The target is a TTHB210-like domain-containing protein from Thermus thermophilus, possibly a single domain of it, and the binder is a nanobody.

Target sequence: MNVSEALKGALPNFIPGLGTLYVDPSTLPEGPFLAYDRAGNLVKVVFMVPLKKLNESHKYVDIGTKTLRALGITRIDHVNLIPSGPHPGVSEPHYHIELVLVSVDQERKVLEGEPY

Starting nanobody: QVQLVESGGGLVQAGGTLKLSCAASGSTSGIQRMAWYRQAPGKQRELVASIDPVGITRYADSVKGRFTISKDNAENTLYLRMNSLKPEDTAVYYCKATRLEDSEWVDYWGQGTQVTVSS

In silico complex, binder last:
């Protein structure tokens, strides 16, 4: 499901630093979100983890393993942890945990900005 | 090392239907996206439709509702079903596969198949 379409345009279809997002609605609000560049190439897998869940009582393990396996991807290039305030689709403060498939330079180039 | 062979092109009257096929062989397990492009005489090659391993599809506005992309994973074959064909759909249609190799995308192209739509 395209996130921009699901939100009726409340978020742009392409977001600089993040790309075009797709999600299985059953995994909302945390994802995984599939982030594509303008050419339709998958750049990264993004999780939106509420800040309230980043505490000593919660444990996140094997993040993205199921998604990467389904995509036939055997390695990631790097991981981003990026704070975000509330926005359409995620009503509370959260982190983007991003499993990036391409090099740092390629990510910045094809997403037209710094990671968001 | 991905080889792509297109088939299914030909001459059809306006309003007709064609189904294109693209057989992929070689190192197909690493393919992250397959697509159909087309190029009319004197024009640049343009995206028609694409599909990824989880089934997310994209279409050019000019073909939405008329064309359907699909993939048979067991046969490693990409399809394009083209309905309600118009003379403006006349072009050479190319299959493309994009494989993620060492943190970079690598594109592989077929040789193309001609589609001609007469009025």
């Amino acid at each position: 499901m395209n996130v921009s379409e699901a939100l009726k345009g409340a978020l742009p279809n392409f977001i600089p630093g993040l790309g075009t997002l797709y999600v299985d609605p059953s995994t909302l609000p945390e994802g995984p979100f599939l982030a594509y560049d303008r050419a339709g190439n998958l750049v990264k897998v993004v999780f939106m983890v509420p800040l309230k869940k980043l505490n000593e009582s919660h444990k996140y393990v094997d993040i993205g393993t199921k998604t990467l396996r389904a995509l036939g991807i055997t390695r990631i290039d790097h991981v981003n942890l990026i704070p975000s305030g509330p926005h359409p689709g995620v009503s509370e403060p959260h982190y983007h945990i991003e499993l990036v498939l391409v090099s740092v330079d390629q990510e910045r180039k094809v997403l037209e900005g710094e990671p968001y | 090392q991905v080889q792509l062979v297109e088939s299914g092109g030909g001459l059809v009257q306006a309003g007709g239907t064609l189904k294109l096929s693209c057989a992929a062989s070689g190192s197909t397990s690493g393919i992250q996206r397959m697509a159909w492009y087309r190029q009319a005489p004197g024009k640049q090659r343009e995206l028609v439709a694409s599909i990824d391993p989880v089934g997310i599809t994209r279409y050019a506005d000019s073909v939405k509702g008329r064309f359907t992309i699909s993939k048979d994973n067991a046969e490693n074959t990409l399809y394009l079903r083209m309905n309600s064909l118009k003379p403006e759909d006349t072009a050479v249609y190319y299959c493309k596969a994009t494989r993620l190799e060492d943190s970079e995308w690598v594109d592989y192209w077929g040789q193309g198949t001609q589609v001609t739509v007469s009025s």

The target's site spans strand residues such as Tyr22, Tyr36 and Asp77, helical Leu71, and loops around Gly40, Arg75 and Val102. Numbering is sequential along each chain, with no antibody scheme. Every replacement lies in the nanobody's binding loops (CDRs), and each variant is compared with its parent, the best design so far. All structures and outcomes come from computer predictions, and none is measured in a laboratory.

## Variant 1

In CDR1, Ser29 grazes target Gly72, while Arg33 hydrogen-bonds to the target's Ala39 backbone and rests on Gly40. What happens with Ser29Thr and Arg33Tyr?

Prediction: The calculation disfavors the pair, and the parent stays. No reliable binding pose emerges, so contacts cannot show which replacement is responsible.

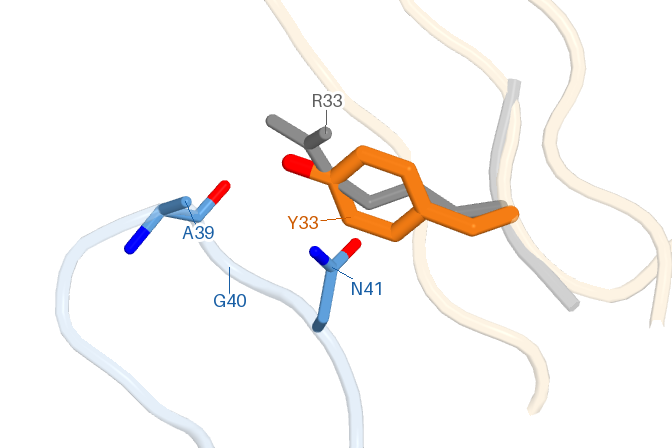
Arg33Tyr is overlaid on the parent's pose near target Ala39, Gly40 and Asn41, with the old side chain gray, the new orange and the target residues blue. In every panel, a dashed line is a polar contact in that particular model; the text goes by what most predictions agree on, which may be fewer bonds.

## Variant 2

Arg58 in CDR2 lies against target Tyr22, and Asp102 in CDR3 brushes target Arg75. How do Arg58Lys and Asp102Leu fare?

Prediction: The modelled interaction gets weaker, and both are dropped. Lysine preserves a positive charge and leucine removes a negative one, but the uncertain pose leaves the cause open.

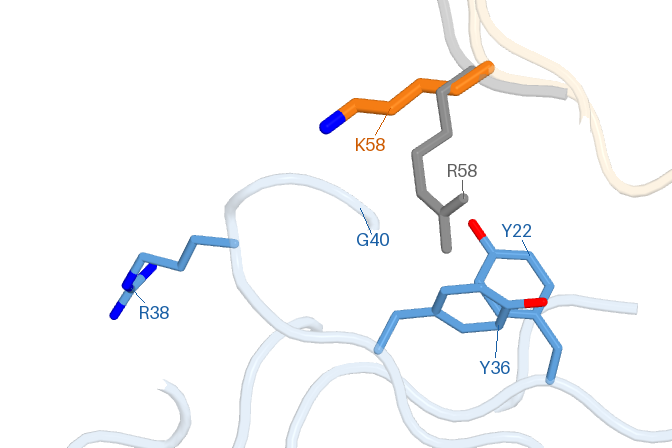
Arg58Lys is shown with target Tyr22, Tyr36, Arg38 and Gly40.

## Variant 3

Binder Ser103 hydrogen-bonds to target Arg75 and Asp77 and contacts Val102. What follows from Ser103His plus Asp102Gln, at the neighbor that brushes Arg75?

Prediction: This variant is disfavored and set aside, with no dependable pose. Histidine may fit poorly in the serine's place, though its effect is not isolated.

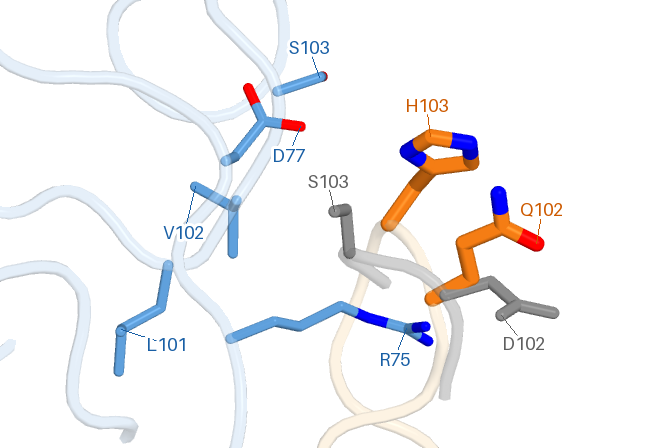
Ser103His and Asp102Gln appear near target Arg75, Asp77 and Val102.

## Variant 4

What if Ser103Glu alone replaces the serine bonded to target Arg75 and Asp77?

Prediction: A weaker modelled interaction leaves the parent in place. The pose is uncertain, but a longer, negative side chain could be repelled by Asp77.

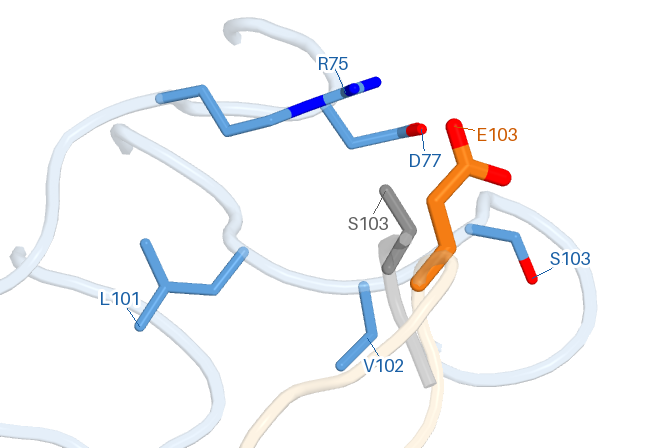
Ser103Glu is shown with target Arg75, Asp77 and Val102.

## Variant 5

Trp105 in CDR3 rests against target Asn41, Leu42 and Val102, while binder Ser29 skims target Gly72. What do Ser29Leu and Trp105Thr do?

Prediction: They are disfavored by the calculation and discarded. The nanobody cannot be placed reliably. Small threonine may cover too little of the ring's surface, although Leu29 could also contribute.

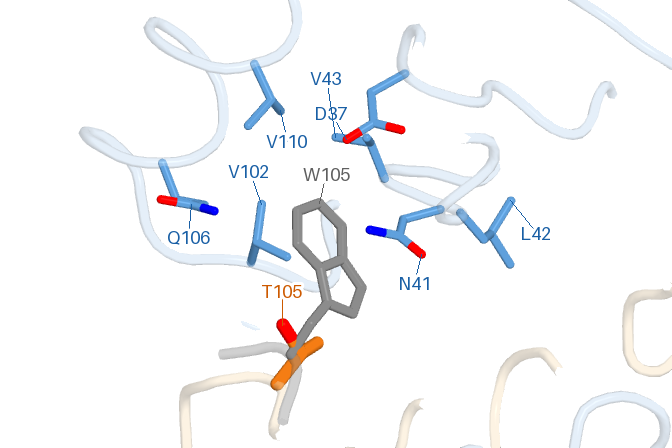
Trp105Thr is overlaid on the parent's pose near target Asn41, Leu42 and Val102.

## Variant 6

Ile56 in CDR2 sits against target Tyr22 and Tyr36. How does Ile56Phe compare?

Prediction: The modelled interaction weakens, so isoleucine stays. No trustworthy pose results; perhaps the rigid ring is too bulky beside the tyrosines.

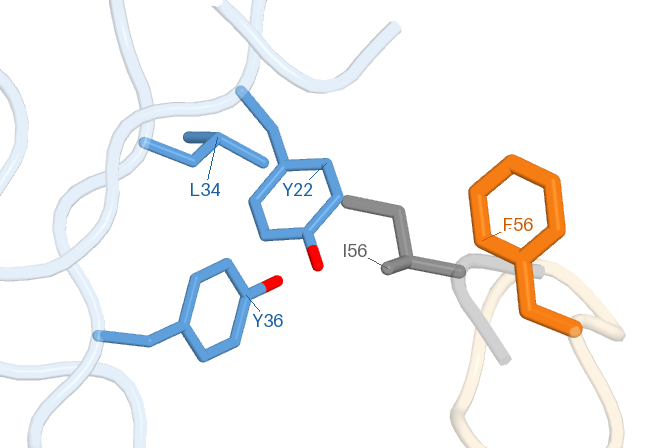
Ile56Phe appears with target Tyr22, Leu34 and Tyr36.

## Variant 7

Binder Trp105 covers target Asn41, Leu42 and Val102. What is the effect of Trp105Tyr?

Prediction: The calculation favors it, and it becomes the parent. Tyrosine keeps those contacts and adds a hydrogen bond to the Leu42 backbone. An aromatic ring carrying a hydroxyl probably suits this partly polar patch.

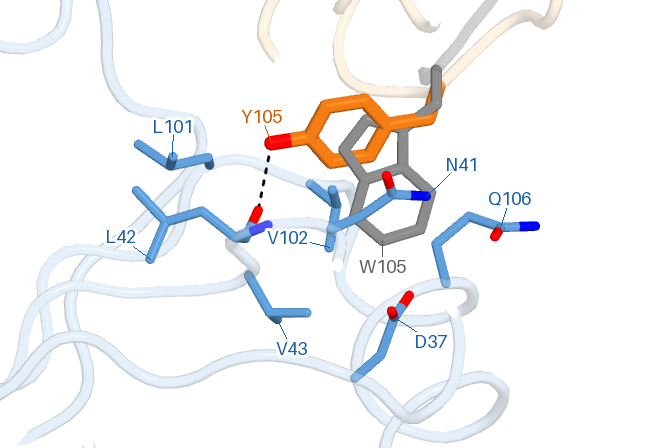
Trp105Tyr is shown with target Asn41, Leu42 and Val102.

## Variant 8

Pro53 in CDR2 leans on target Leu71. What does Pro53Val do?

Prediction: The modelled interaction gets stronger, and valine is carried forward. It still meets Leu71, while binder Val54 gains contact with target Leu34 and binder Arg58 hydrogen-bonds to the target's Arg38 backbone. Removing proline's constraint may let the loop settle more closely.

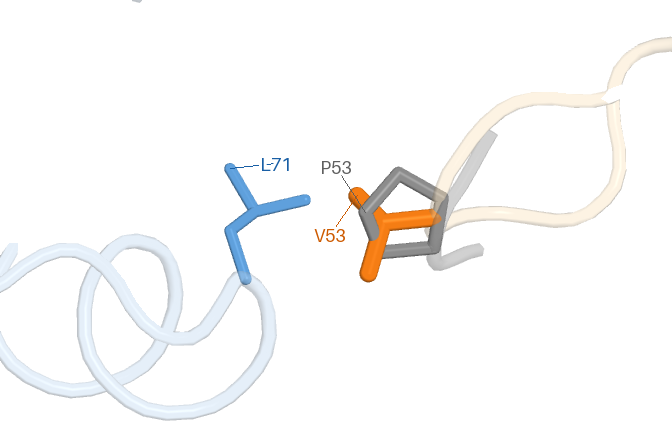
Pro53Val appears beside target Leu71.

## Variant 9

Binder Arg33 bonds to the target's Ala39 backbone and touches Gly40. How does Arg33Asn fare?

Prediction: It is disfavored, and the parent stands. Asparagine keeps these contacts, but binder Val54 loses target Leu34, an indirect change that might explain the decline.

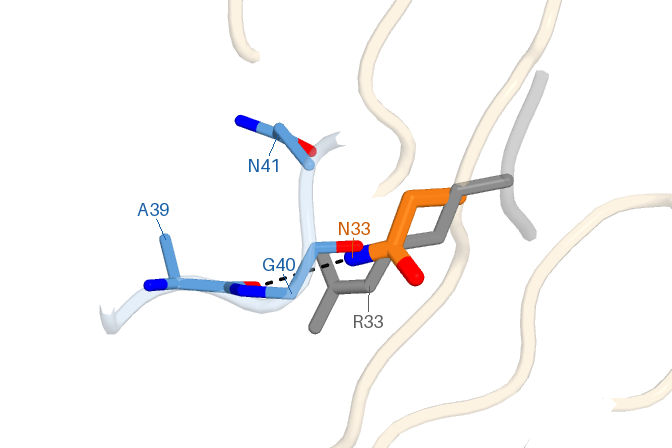
Arg33Asn is shown with target Ala39, Gly40 and Asn41.

## Variant 10

Val54 in CDR2 nestles against target Leu34 and Leu71. What comes of Val54Ile?

Prediction: The modelled interaction is about the same, so valine stays. Isoleucine only skims target Leu34, Tyr36 and Leu71, and binder Asp52 loses its packing against Tyr36. These looser contacts do not explain the even result.

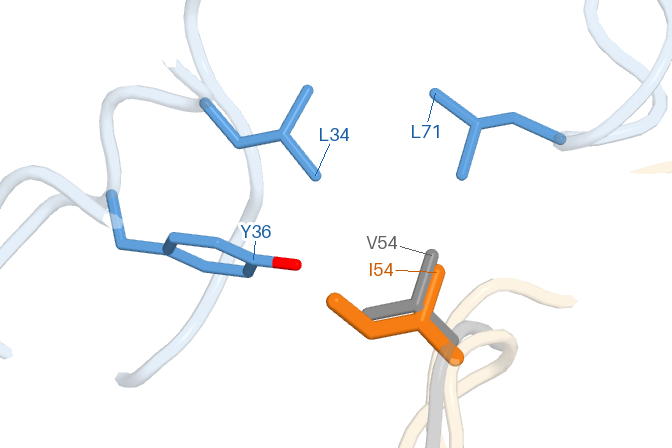
Val54Ile appears with target Leu34, Tyr36 and Leu71.

## Variant 11

Binder Arg33 and Arg58 hydrogen-bond to the target backbone at Ala39 and Arg38, respectively. What happens when Arg33Asn accompanies Arg58Met?

Prediction: The pair is favored and forms the new parent. Asn33 keeps the Ala39 bond and adds one to target Asn41. Met58 lies across target Thr20, Tyr22, Tyr36 and Gly40, though binder Val54 and Leu100 lose packing on target Leu34 and Leu101, respectively. Since Arg33Asn alone is disfavored on the same parent, methionine likely drives the gain, its flexible nonpolar chain suiting the tyrosine rings.

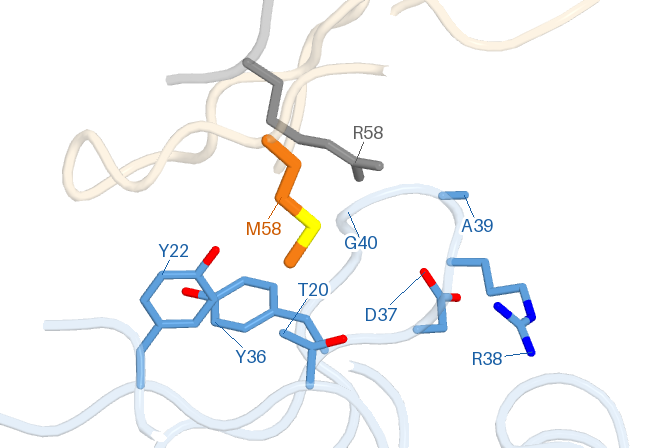
Arg58Met is shown with target Thr20, Tyr22, Tyr36 and Gly40.

## Variant 12

Binder Ile56 contacts target Tyr22 and Tyr36. What does Ile56Val do?

Prediction: The calculation finds little difference, and isoleucine remains. Valine reaches the same rings, suggesting that the extra carbon is dispensable.

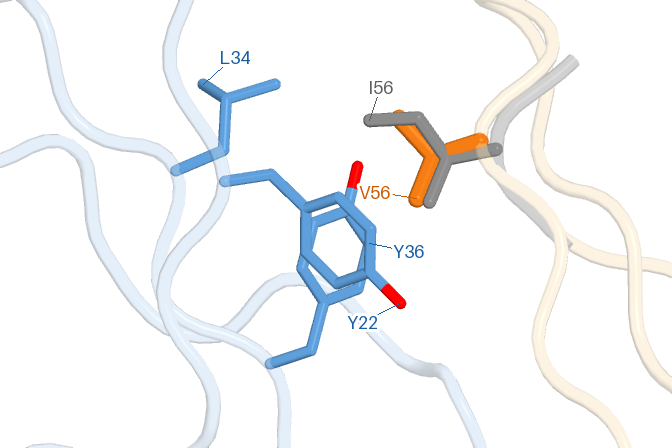
Ile56Val appears with target Tyr22, Leu34 and Tyr36.

## Variant 13

Glu104 in CDR3 hydrogen-bonds to target Ser103 and Gln106. What if Glu104Val joins Ile56Val, at the position facing the target's tyrosines?

Prediction: The modelled interaction holds steady, and neither is kept. Val56 retains the tyrosine contacts, while Val104 touches Gln106 without the hydrogen bonds, which apparently add little.

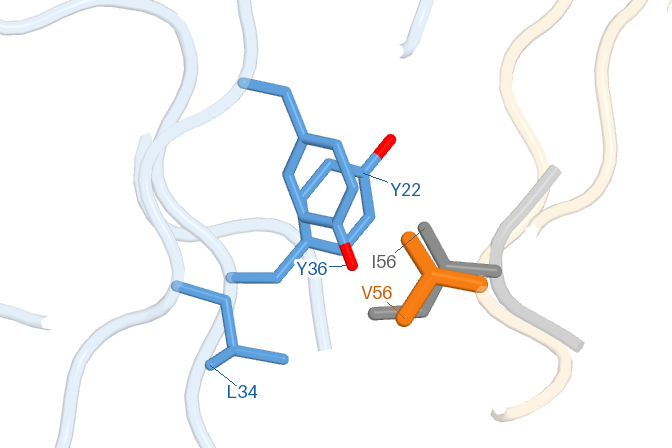
Ile56Val is shown beside target Tyr22, Leu34 and Tyr36.

## Variant 14

Binder Asp102 makes glancing contact with target Arg75. How does Asp102Glu compare?

Prediction: The calculation is essentially indifferent, so the parent stays. Glu102 forms a backbone hydrogen bond with Arg75, possibly offset by lost bonding to water.

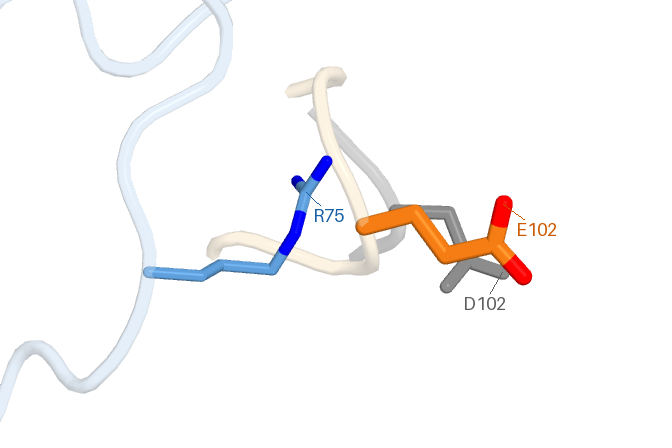
Asp102Glu appears beside target Arg75.

## Variant 15

In CDR3, Leu100 grazes target Leu101 and Val102. Binder Ser103 bonds to target Arg75 and Asp77 and pairs backbones with the target's own Ser103. What do Leu100Tyr and Ser103Tyr bring?

Prediction: Modelled strength hardly moves, and neither is adopted. Tyr100 contacts target Ile73 and Leu101, bonding to the latter's backbone, and binder Gln32 also settles against Ile73. Tyr103 lies along target Arg75, Ile76 and Asp77 without serine's hydrogen bonds. Gains and losses may cancel.

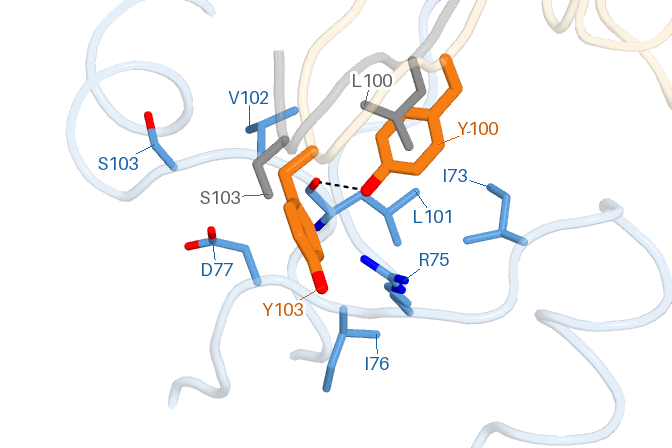
Ser103Tyr and Leu100Tyr are shown with target Ile73, Arg75, Asp77 and Leu101.

## Variant 16

Gln32 in CDR1 lightly touches target Leu71, Gly72 and Ile73, and binder Val54 rests on Leu71. What follows from Gln32Lys and Val54Ile?

Prediction: The modelled interaction strengthens, and both are kept. Lys32 hydrogen-bonds to the Leu71 and Gly72 backbones, while Ile54 stays against Leu71. Lysine's amino group plausibly suits backbone carbonyls, but the neutral Val54Ile result comes from an earlier parent, so credit remains uncertain.

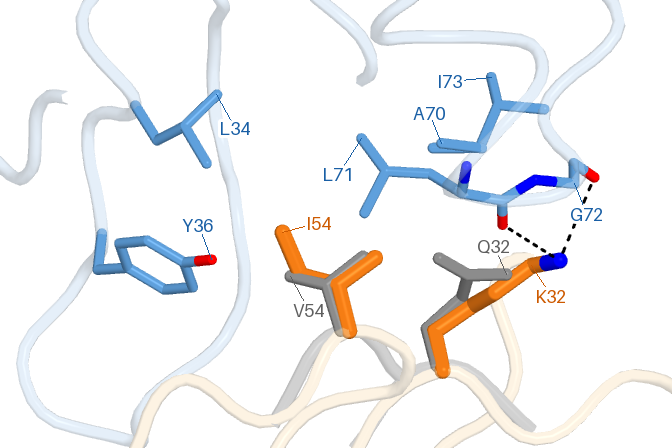
Val54Ile and Gln32Lys appear with target Leu34, Leu71, Gly72 and Ile73.

## The resulting design

Variant 16 is the overall best, and the calculation favors it over the start by a wide margin. It carries Gln32Lys, Arg33Asn, Pro53Val, Val54Ile, Arg58Met and Trp105Tyr, and its interface is predicted with confidence.

Final nanobody: QVQLVESGGGLVQAGGTLKLSCAASGSTSGIKNMAWYRQAPGKQRELVASIDVIGITMYADSVKGRFTISKDNAENTLYLRMNSLKPEDTAVYYCKATRLEDSEYVDYWGQGTQVTVSS

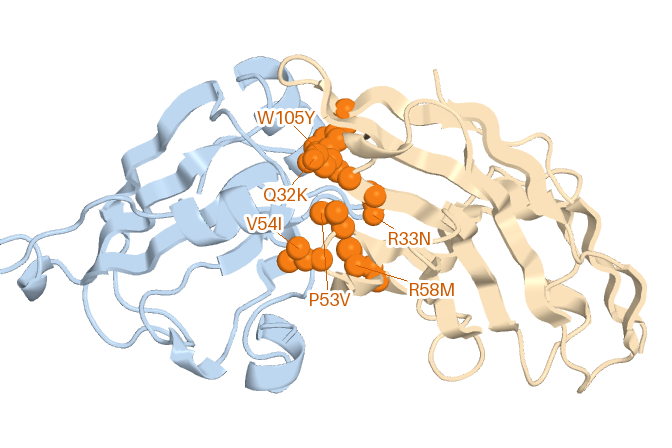
The whole complex shows the target in pale blue and the binder in pale orange, with side chains that differ from the start as orange spheres.

## What this target wants

The predictions favor nonpolar, non-aromatic side chains in CDR2: Val53 and Ile54 on target Leu71, and Met58 with isoleucine or valine at 56 on target Tyr22 and Tyr36. Binder Asp52, never varied, hydrogen-bonds to Tyr36.

Around that core, they favor partners for the target's backbone: binder Lys32 for Leu71 and Gly72, aromatic Tyr105 for Leu42, and Asn33 for Ala39, the last favored only alongside Met58. Small, polar binder Ser103 suits target Arg75 and Asp77, although tyrosine is tolerated there together with Tyr100.

The calculation argues against binder Phe56 and Glu103. Thr105, His103, Tyr33 and Lys58 are also suspect, but each appears only in a disfavored pair.